# Shaping a minibinder against shikimate kinase

The starting design is a helical minibinder of 71 residues, set against shikimate kinase from Bacteroidales.

Target: MQPIFLIGYMGSGKSTVGCHLAAITGLRFIDLDNYIESRYHATVRELFDRHGEEGFRLREQAMLHEAGEFEDVIIACGGGTPCFFDNMEWMNAHGTTVLLDVDIDRLHERLLRGRHKRPLIASKSDDELRRFIVEALAARMPHYEKADRRFKADRLDNEQEKAVTARRFAEFLQLPTITDSHD

Starting design: MSLKEMLFLIFRAFDGDDDDDDETAARVRAAVQYFSSNPRFAELFERFLDSGSPADFSEFSRLAWRVAQQQ

Structure prediction before any mutation:
Amino acid sequence: MQPIFLIGYMGSGKSTVGCHLAAITGLRFIDLDNYIESRYHATVRELFDRHGEEGFRLREQAMLHEAGEFEDVIIACGGGTPCFFDNMEWMNAHGTTVLLDVDIDRLHERLLRGRHKRPLIASKSDDELRRFIVEALAARMPHYEKADRRFKADRLDNEQEKAVTARRFAEFLQLPTITDSHD
Amino acid sequence: MSLKEMLFLIFRAFDGDDDDDDETAARVRAAVQYFSSNPRFAELFERFLDSGSPADFSEFSRLAWRVAQQQ
């Protein structure tokens, strides 16, 4: 089957959902940044230092095209990946894009829990952070709204919720799980 | 920290999904303080911090990258 591309803002749970979905379906999980580093034999830091943001985005696009030719894969994109070039259009032509749709209040809660680990937002008050999330999403939503599918990923607070969400996601995508392989 | 290193820390903090460890977070805070207080960058950097938009980050990043390449 063609790739499943996971799209979403920070705090949407792309890696968590992607890894759990891969585990129950037997699909391969690819983190796009890890793939880039493997293929260029360089860290994202090294690529950025050599080429700047623009050069990194060109290399990201090239590796998106390469990884998007695989079958039976789930590809987690960076939050910025959909916002550059024709990446959303390309992904829609080569697989299924799924926006992880998380309520603003849930994103706010998740980012507050990790705020000390996210210095770009650490100094914002609770109200300032909420407004920032709304604005940052508004800047990205013209790109994110191009996704083929939307999946509600609000419940990821513990291992039971992650497992239930992953099973809901597999059903939503009509993917057989490993336990369903008896047919 | 070099200008390239500070710029990369801001980029990863903006573009990445993963939590930073305490050491990395401290270095990102230092980079934020540098760009916010430096008249050369402050206007574009604060616009980016206010909007969170990829376009504002890219405009800021282009300026900072150009300056870093001149060193």

The binder's helix 1 lays L7, F8 and F11 against the target's F48. The acidic loop that follows meets target K14, K117 and R118. Helix 2 rests on target P119, while helix 4 runs from target C83 and R140 to the stretch between D49 and E53.

All structures and binding effects here are computed estimates, not measurements. Each trial mutates the template, meaning the best design so far, and is compared with it.

## Helix 1 and the acidic loop

Trial 1. Can you tell me whether L7I+F11M+R12E damages the interface?

Result: Yes, predicted binding suffers badly. I7 still touches target F48, but M11 keeps only target F48 and F56, losing E53 and R57. E12 gives up the salt bridge to target D33, which a negative side chain cannot make. Either loss could contribute.

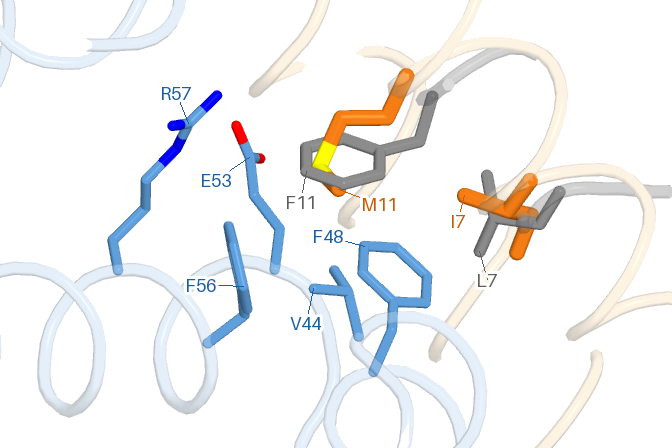
F11M and L7I near target F48, F56 and R57, with old side chains gray, new ones orange and target residues blue. In every panel, a dashed line is a polar contact in that particular model; the discussion ignores those that don't recur across predictions.

Trial 2. Briefly: R12K+D15Q+D19E and binding?

Result: Predicted to impair it. K12 and E19 keep their charges but lose their salt bridges to target D33 and R118, suggesting that reach and shape matter too. Neutral Q15 holds target R57 by a hydrogen bond in place of a salt bridge.

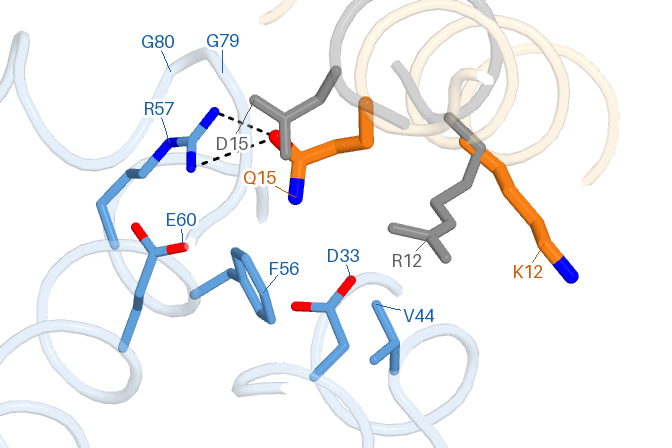
D15Q and R12K near target D33, R57 and G80.

Trial 3. Does F8D+D20E+S53W impair binding?

Result: Yes, the predicted loss is large. F8 lay against target V44, R45 and F48; D8 leaves V44 and F48 and brings a negative charge close to target D49. That probably outweighs the new backbone hydrogen bond from E20 to target K117, and W53's contacts with target E135 and A139.

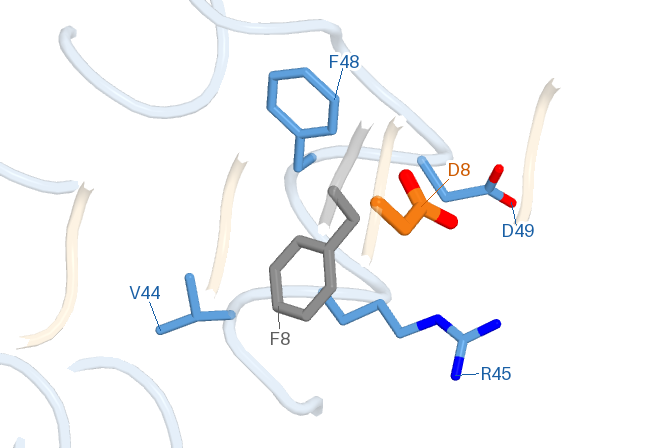
F8D near target V44, R45, F48 and D49.

## Helix 4 and the surrounding contacts

Trial 4. What verdict would you give D22E+R29K+F57Y?

Result: Unfavourable; predicted binding falls sharply. In helix 2, K29 loses R29's contact with target P119, and E22 finds no steady partner. Y57 still meets target E53, but the binder shifts and its D17 lets go of target K14 and R118. The contacts don't reveal which mutation moves it.

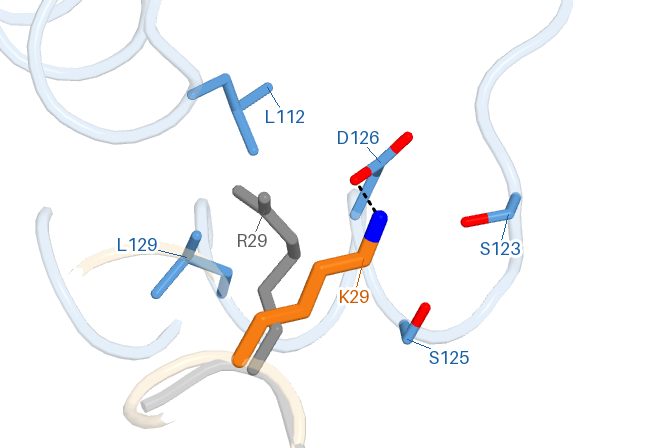
R29K near target L112, S123 and D126, with the old binder overlaid on the new pose.

Trial 5. Can you tell me whether L49M+W65T harms the interface?

Result: Yes, binding likely suffers. M49, in helix 3, trades a backbone hydrogen bond to target K124 for contact with L120. W65 covered target D49 through G52, while T65 makes no steady contact, perhaps because it is too small.

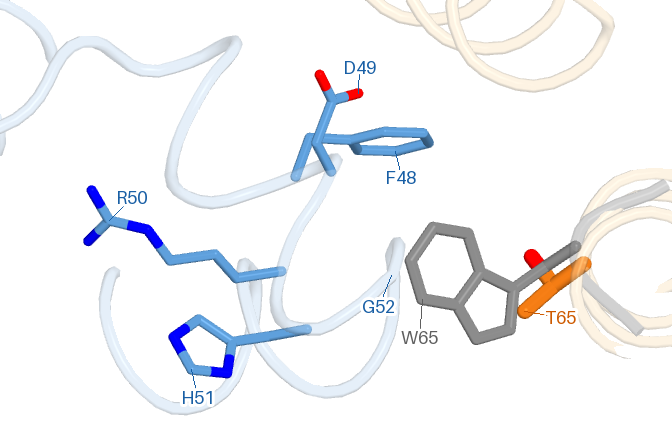
W65T near target D49, R50, H51 and G52.

Trial 6. In brief, what does F8E+F11Y do to binding?

Result: It is predicted to impair it severely. No reliable pose emerges, so the new contacts are unknown. Both original rings lay against target F48, and adding a charge and a hydroxyl plausibly spoils that greasy patch.

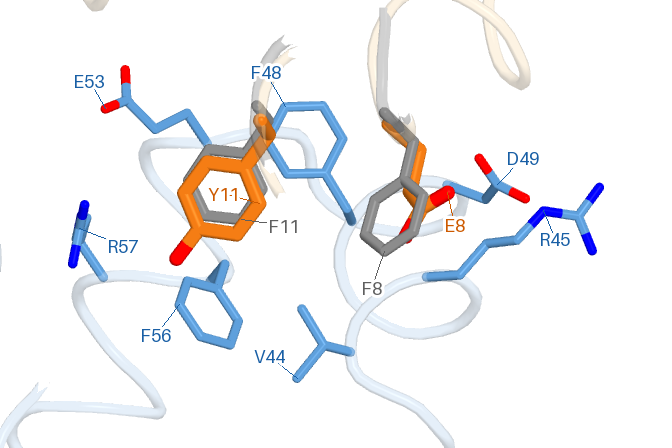
F11Y and F8E near target V44, F48 and F56.

Trial 7. Does A13Y+P54W+W65Q weaken binding?

Result: Yes, modelled binding is weaker. Y13 loses alanine's contact with target L120, and Q65 only grazes target F48 and G52. W54 keeps target C83 and adds E53 and F84, but leaves R140. The binder shifts, possibly to accommodate the bulkier rings.

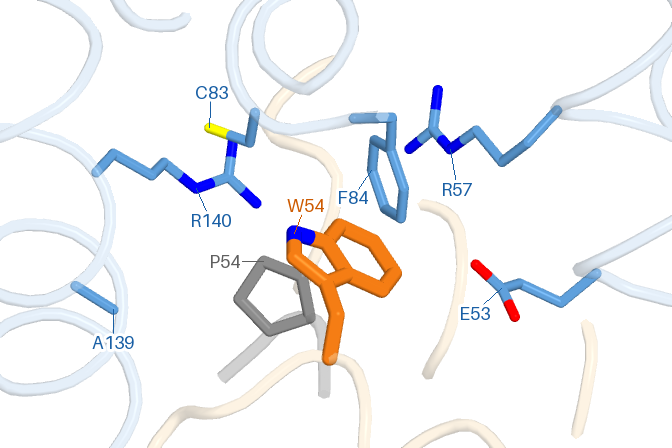
P54W near target E53, C83, F84 and R140.

Trial 8. How would you judge D50H+S53T+F57N?

Result: Unfavourable; predicted binding drops steeply, and the complex cannot be modelled with confidence. D50 and S53 only brushed the target, whereas F57 rested on target E53. Replacing that ring with a small polar amide is a plausible cause, though it is not tested alone.

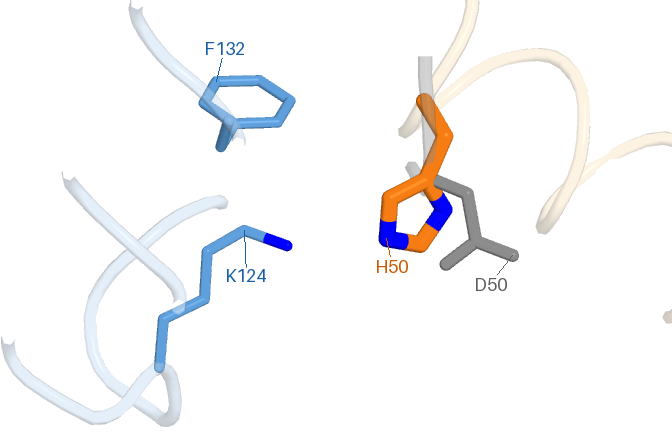
D50H near target K124 and F132, with the variant overlaid on the earlier pose.

Trial 9. Could you say whether R12H+P54K+F57L damages the interface?

Result: Yes, predicted binding suffers greatly, with no dependable pose. Histidine is shorter than the arginine that reached target D33, and leucine lacks the ring that lay on target E53. Lysine puts a positive charge where proline met target R140, which might repel it.

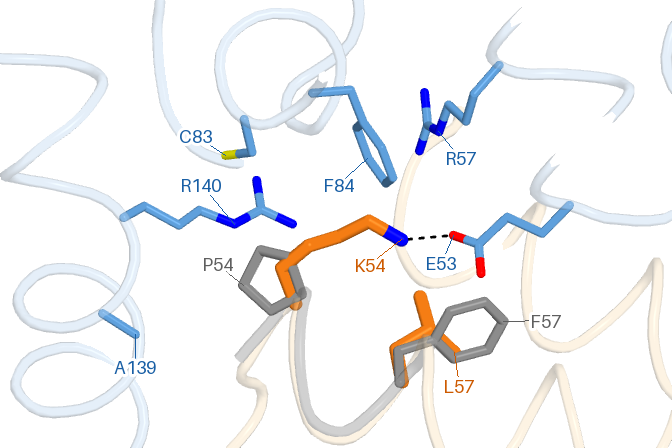
P54K and F57L near target E53, C83 and R140.

Trial 10. Briefly: D17T+F57Y+W65N and binding?

Result: Expected to impair it heavily, with the binder's placement left uncertain. T17 lacks the charge that paired with target K14, and N65 lacks the broad ring that covered target D49 through G52. F57Y, which adds a hydroxyl by target E53, has now appeared in two poor designs, but never alone.

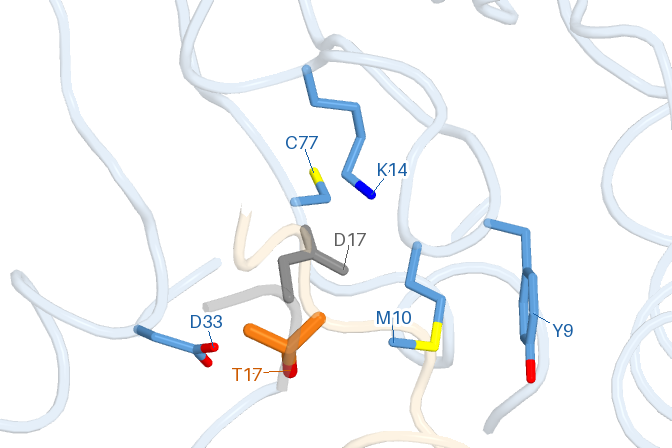
D17T near target M10, K14 and D33.

Trial 11. Does E5K+V28W+S58N impair binding?

Result: Yes, the predicted damage is severe, and no trustworthy pose remains. K5 reverses a charge beside target R45, W28 may crowd target P119, and N58 replaces the serine that hydrogen-bonded to target E53. Any of these could be responsible.

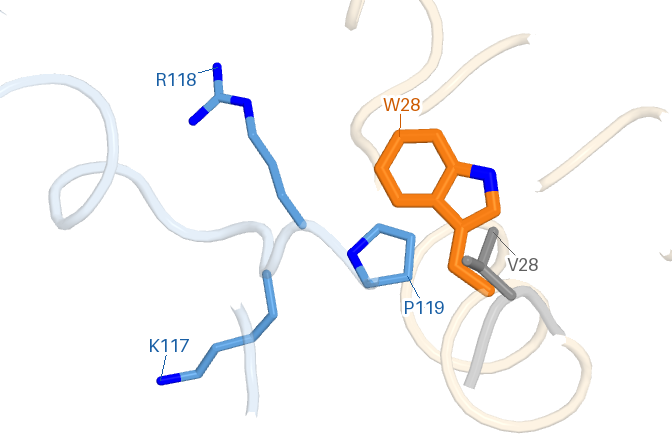
V28W near target K117, R118 and P119.

## The F48 patch and the loop beyond it

Trial 12. What verdict would you give L7Y+F8V?

Result: Unfavourable; predicted binding goes far down. Y7 keeps target F48 and adds a hydrogen bond to the backbone of target E53. V8, however, touches target R45 and D49 in place of V44 and F48. Being hydrophobic may not be enough here without a large ring.

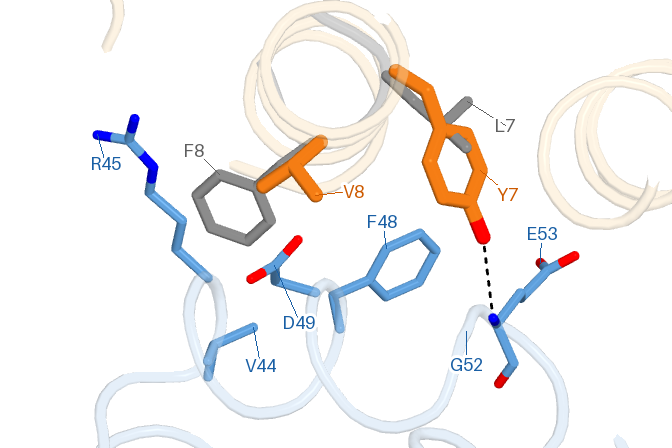
F8V and L7Y near target V44, F48 and E53.

Trial 13. Can you tell me whether G16P+V32F+D50S hurts the interface?

Result: Yes, binding likely suffers. P16 and F32 turn glancing contacts with target M10 and L120 into closer packing, while S50 stays peripheral. Yet binder D17 loses target K14 and R118, and binder F14 leaves target R140. Rigid proline may restrict a loop that glycine left flexible.

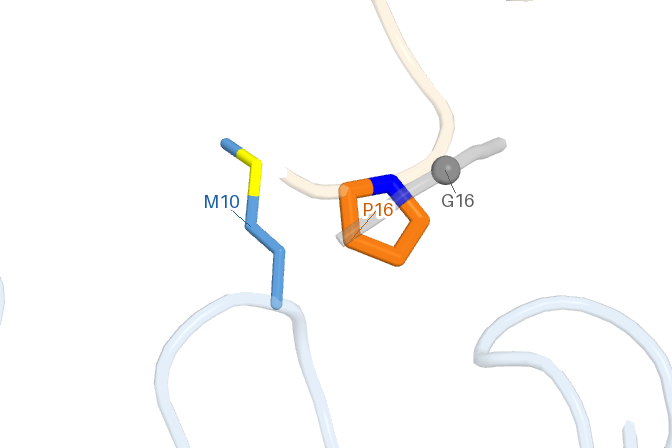
G16P beside target M10.

Trial 14. Briefly: F8W+D20M and binding?

Result: Predicted to improve it, so this design becomes the template. W8 holds the same target V44, R45 and F48 with a larger ring. Where D20 only skimmed the target, M20 lies against P119 and makes a backbone hydrogen bond to K117. Both may help. Binder R12 loses its salt bridge to target D33, so that pairing appears dispensable.

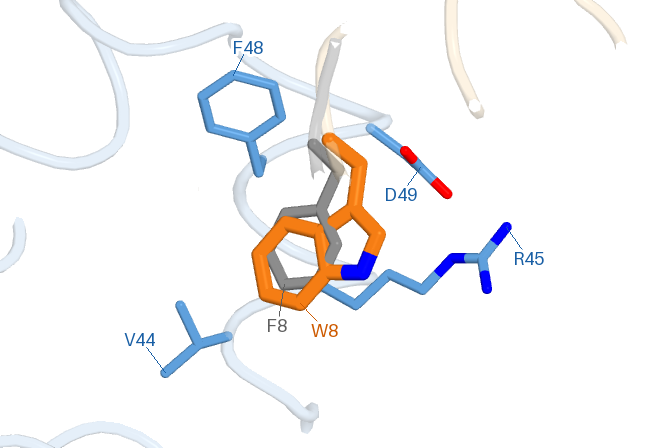
F8W near target V44, R45 and F48.

## The two ends of helix 4

Trial 15. Does K4L+P54G impair binding?

Result: Yes, predicted binding is much weaker. L4 sits closer against target D49, a poor chemical match for leucine. G54 loses proline's contacts with target C83, F84 and R140, and the nearby binder G52 loses its hydrogen bond to target R140. Proline may both fill this spot and steady the start of the helix.

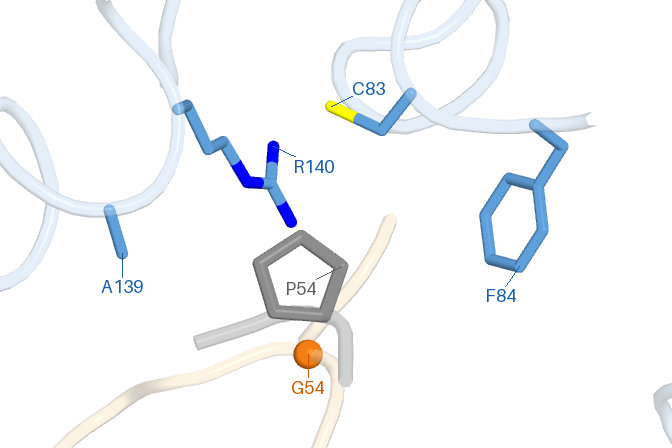
P54G near target C83, F84 and R140.

Trial 16. How would you judge W8R+P54H?

Result: Unfavourable; modelled binding falls a long way. R8 gains a salt bridge to target D49 but abandons V44, R45 and F48. H54 touches target G80, C83 and F84 and hydrogen-bonds to R140. The new polar contacts apparently cannot replace what tryptophan and proline supplied.

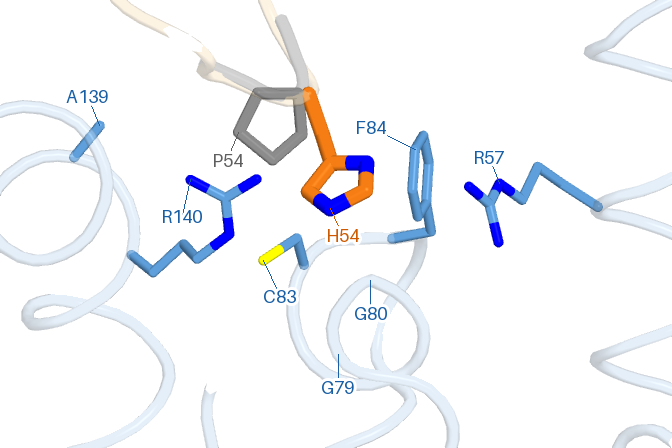
P54H near target G80, C83, F84 and R140.

Trial 17. Could you say whether F14E+L49M+W65F damages the interface?

Result: No, it likely benefits binding, and all three mutations are kept. F14 had only slight contact with target L120 and R140, whereas E14 forms a salt bridge with R140. M49 settles against target L120, and F65 covers target H51 and G52, less than tryptophan did. L49M also appeared in the weaker trial 5, so its value is unresolved, and no mutation earns sole credit.

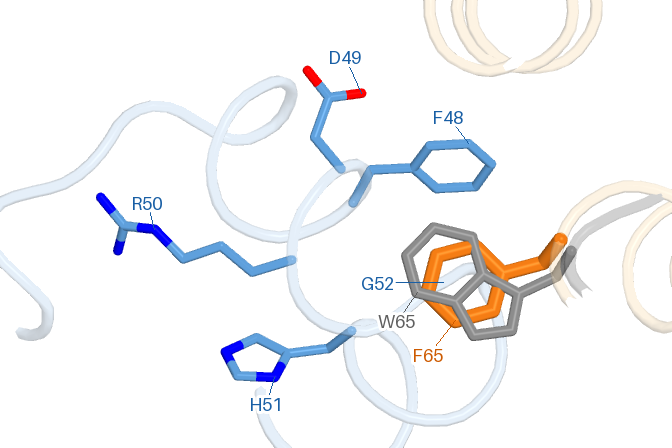
W65F near target H51 and G52.

## What this target wants

The best design carries F8W+F14E+D20M+L49M+W65F. It is predicted to bind far better than the starting design, with a confidently modelled interface.

Final design: MSLKEMLWLIFRAEDGDDDMDDETAARVRAAVQYFSSNPRFAELFERFMDSGSPADFSEFSRLAFRVAQQQ

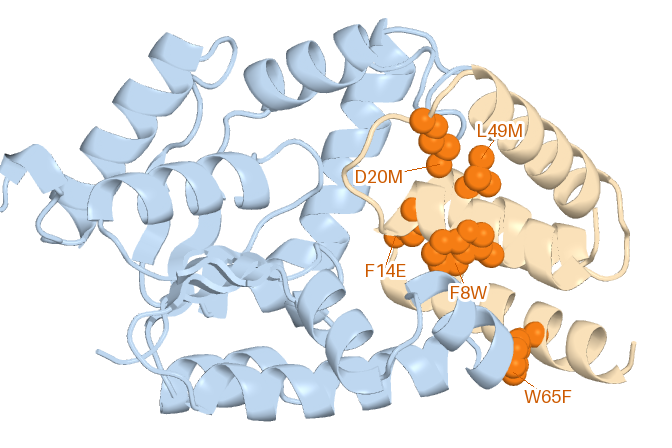
The whole final complex, with the target pale blue, the binder pale orange and the changed side chains as orange spheres.

The predictions favor a hydrophobic face on helix 1 against target V44, F48 and F56: leucine at binder position 7, a large aromatic at 8 and phenylalanine at 11. They also favor acidic residues at binder positions 14, 15 and 19, facing target R140, R57 and R118. Binder D17 stays too, although it ends up contacting target M10 and G11.

Around target P119 and L120, the favored binder residues are compact A13, A25 and V28, with flexible M20 and M49. In helix 4 they are P54 against target C83 and R140, F57 and S58 at target E53, and an aromatic at 65 over target H51 and G52.

The predictions discourage small or charged residues at binder position 8, small or polar ones at 65, and replacing P54 or F57. Since every mutation came with others, these preferences are inferences, best supported where several trials agree.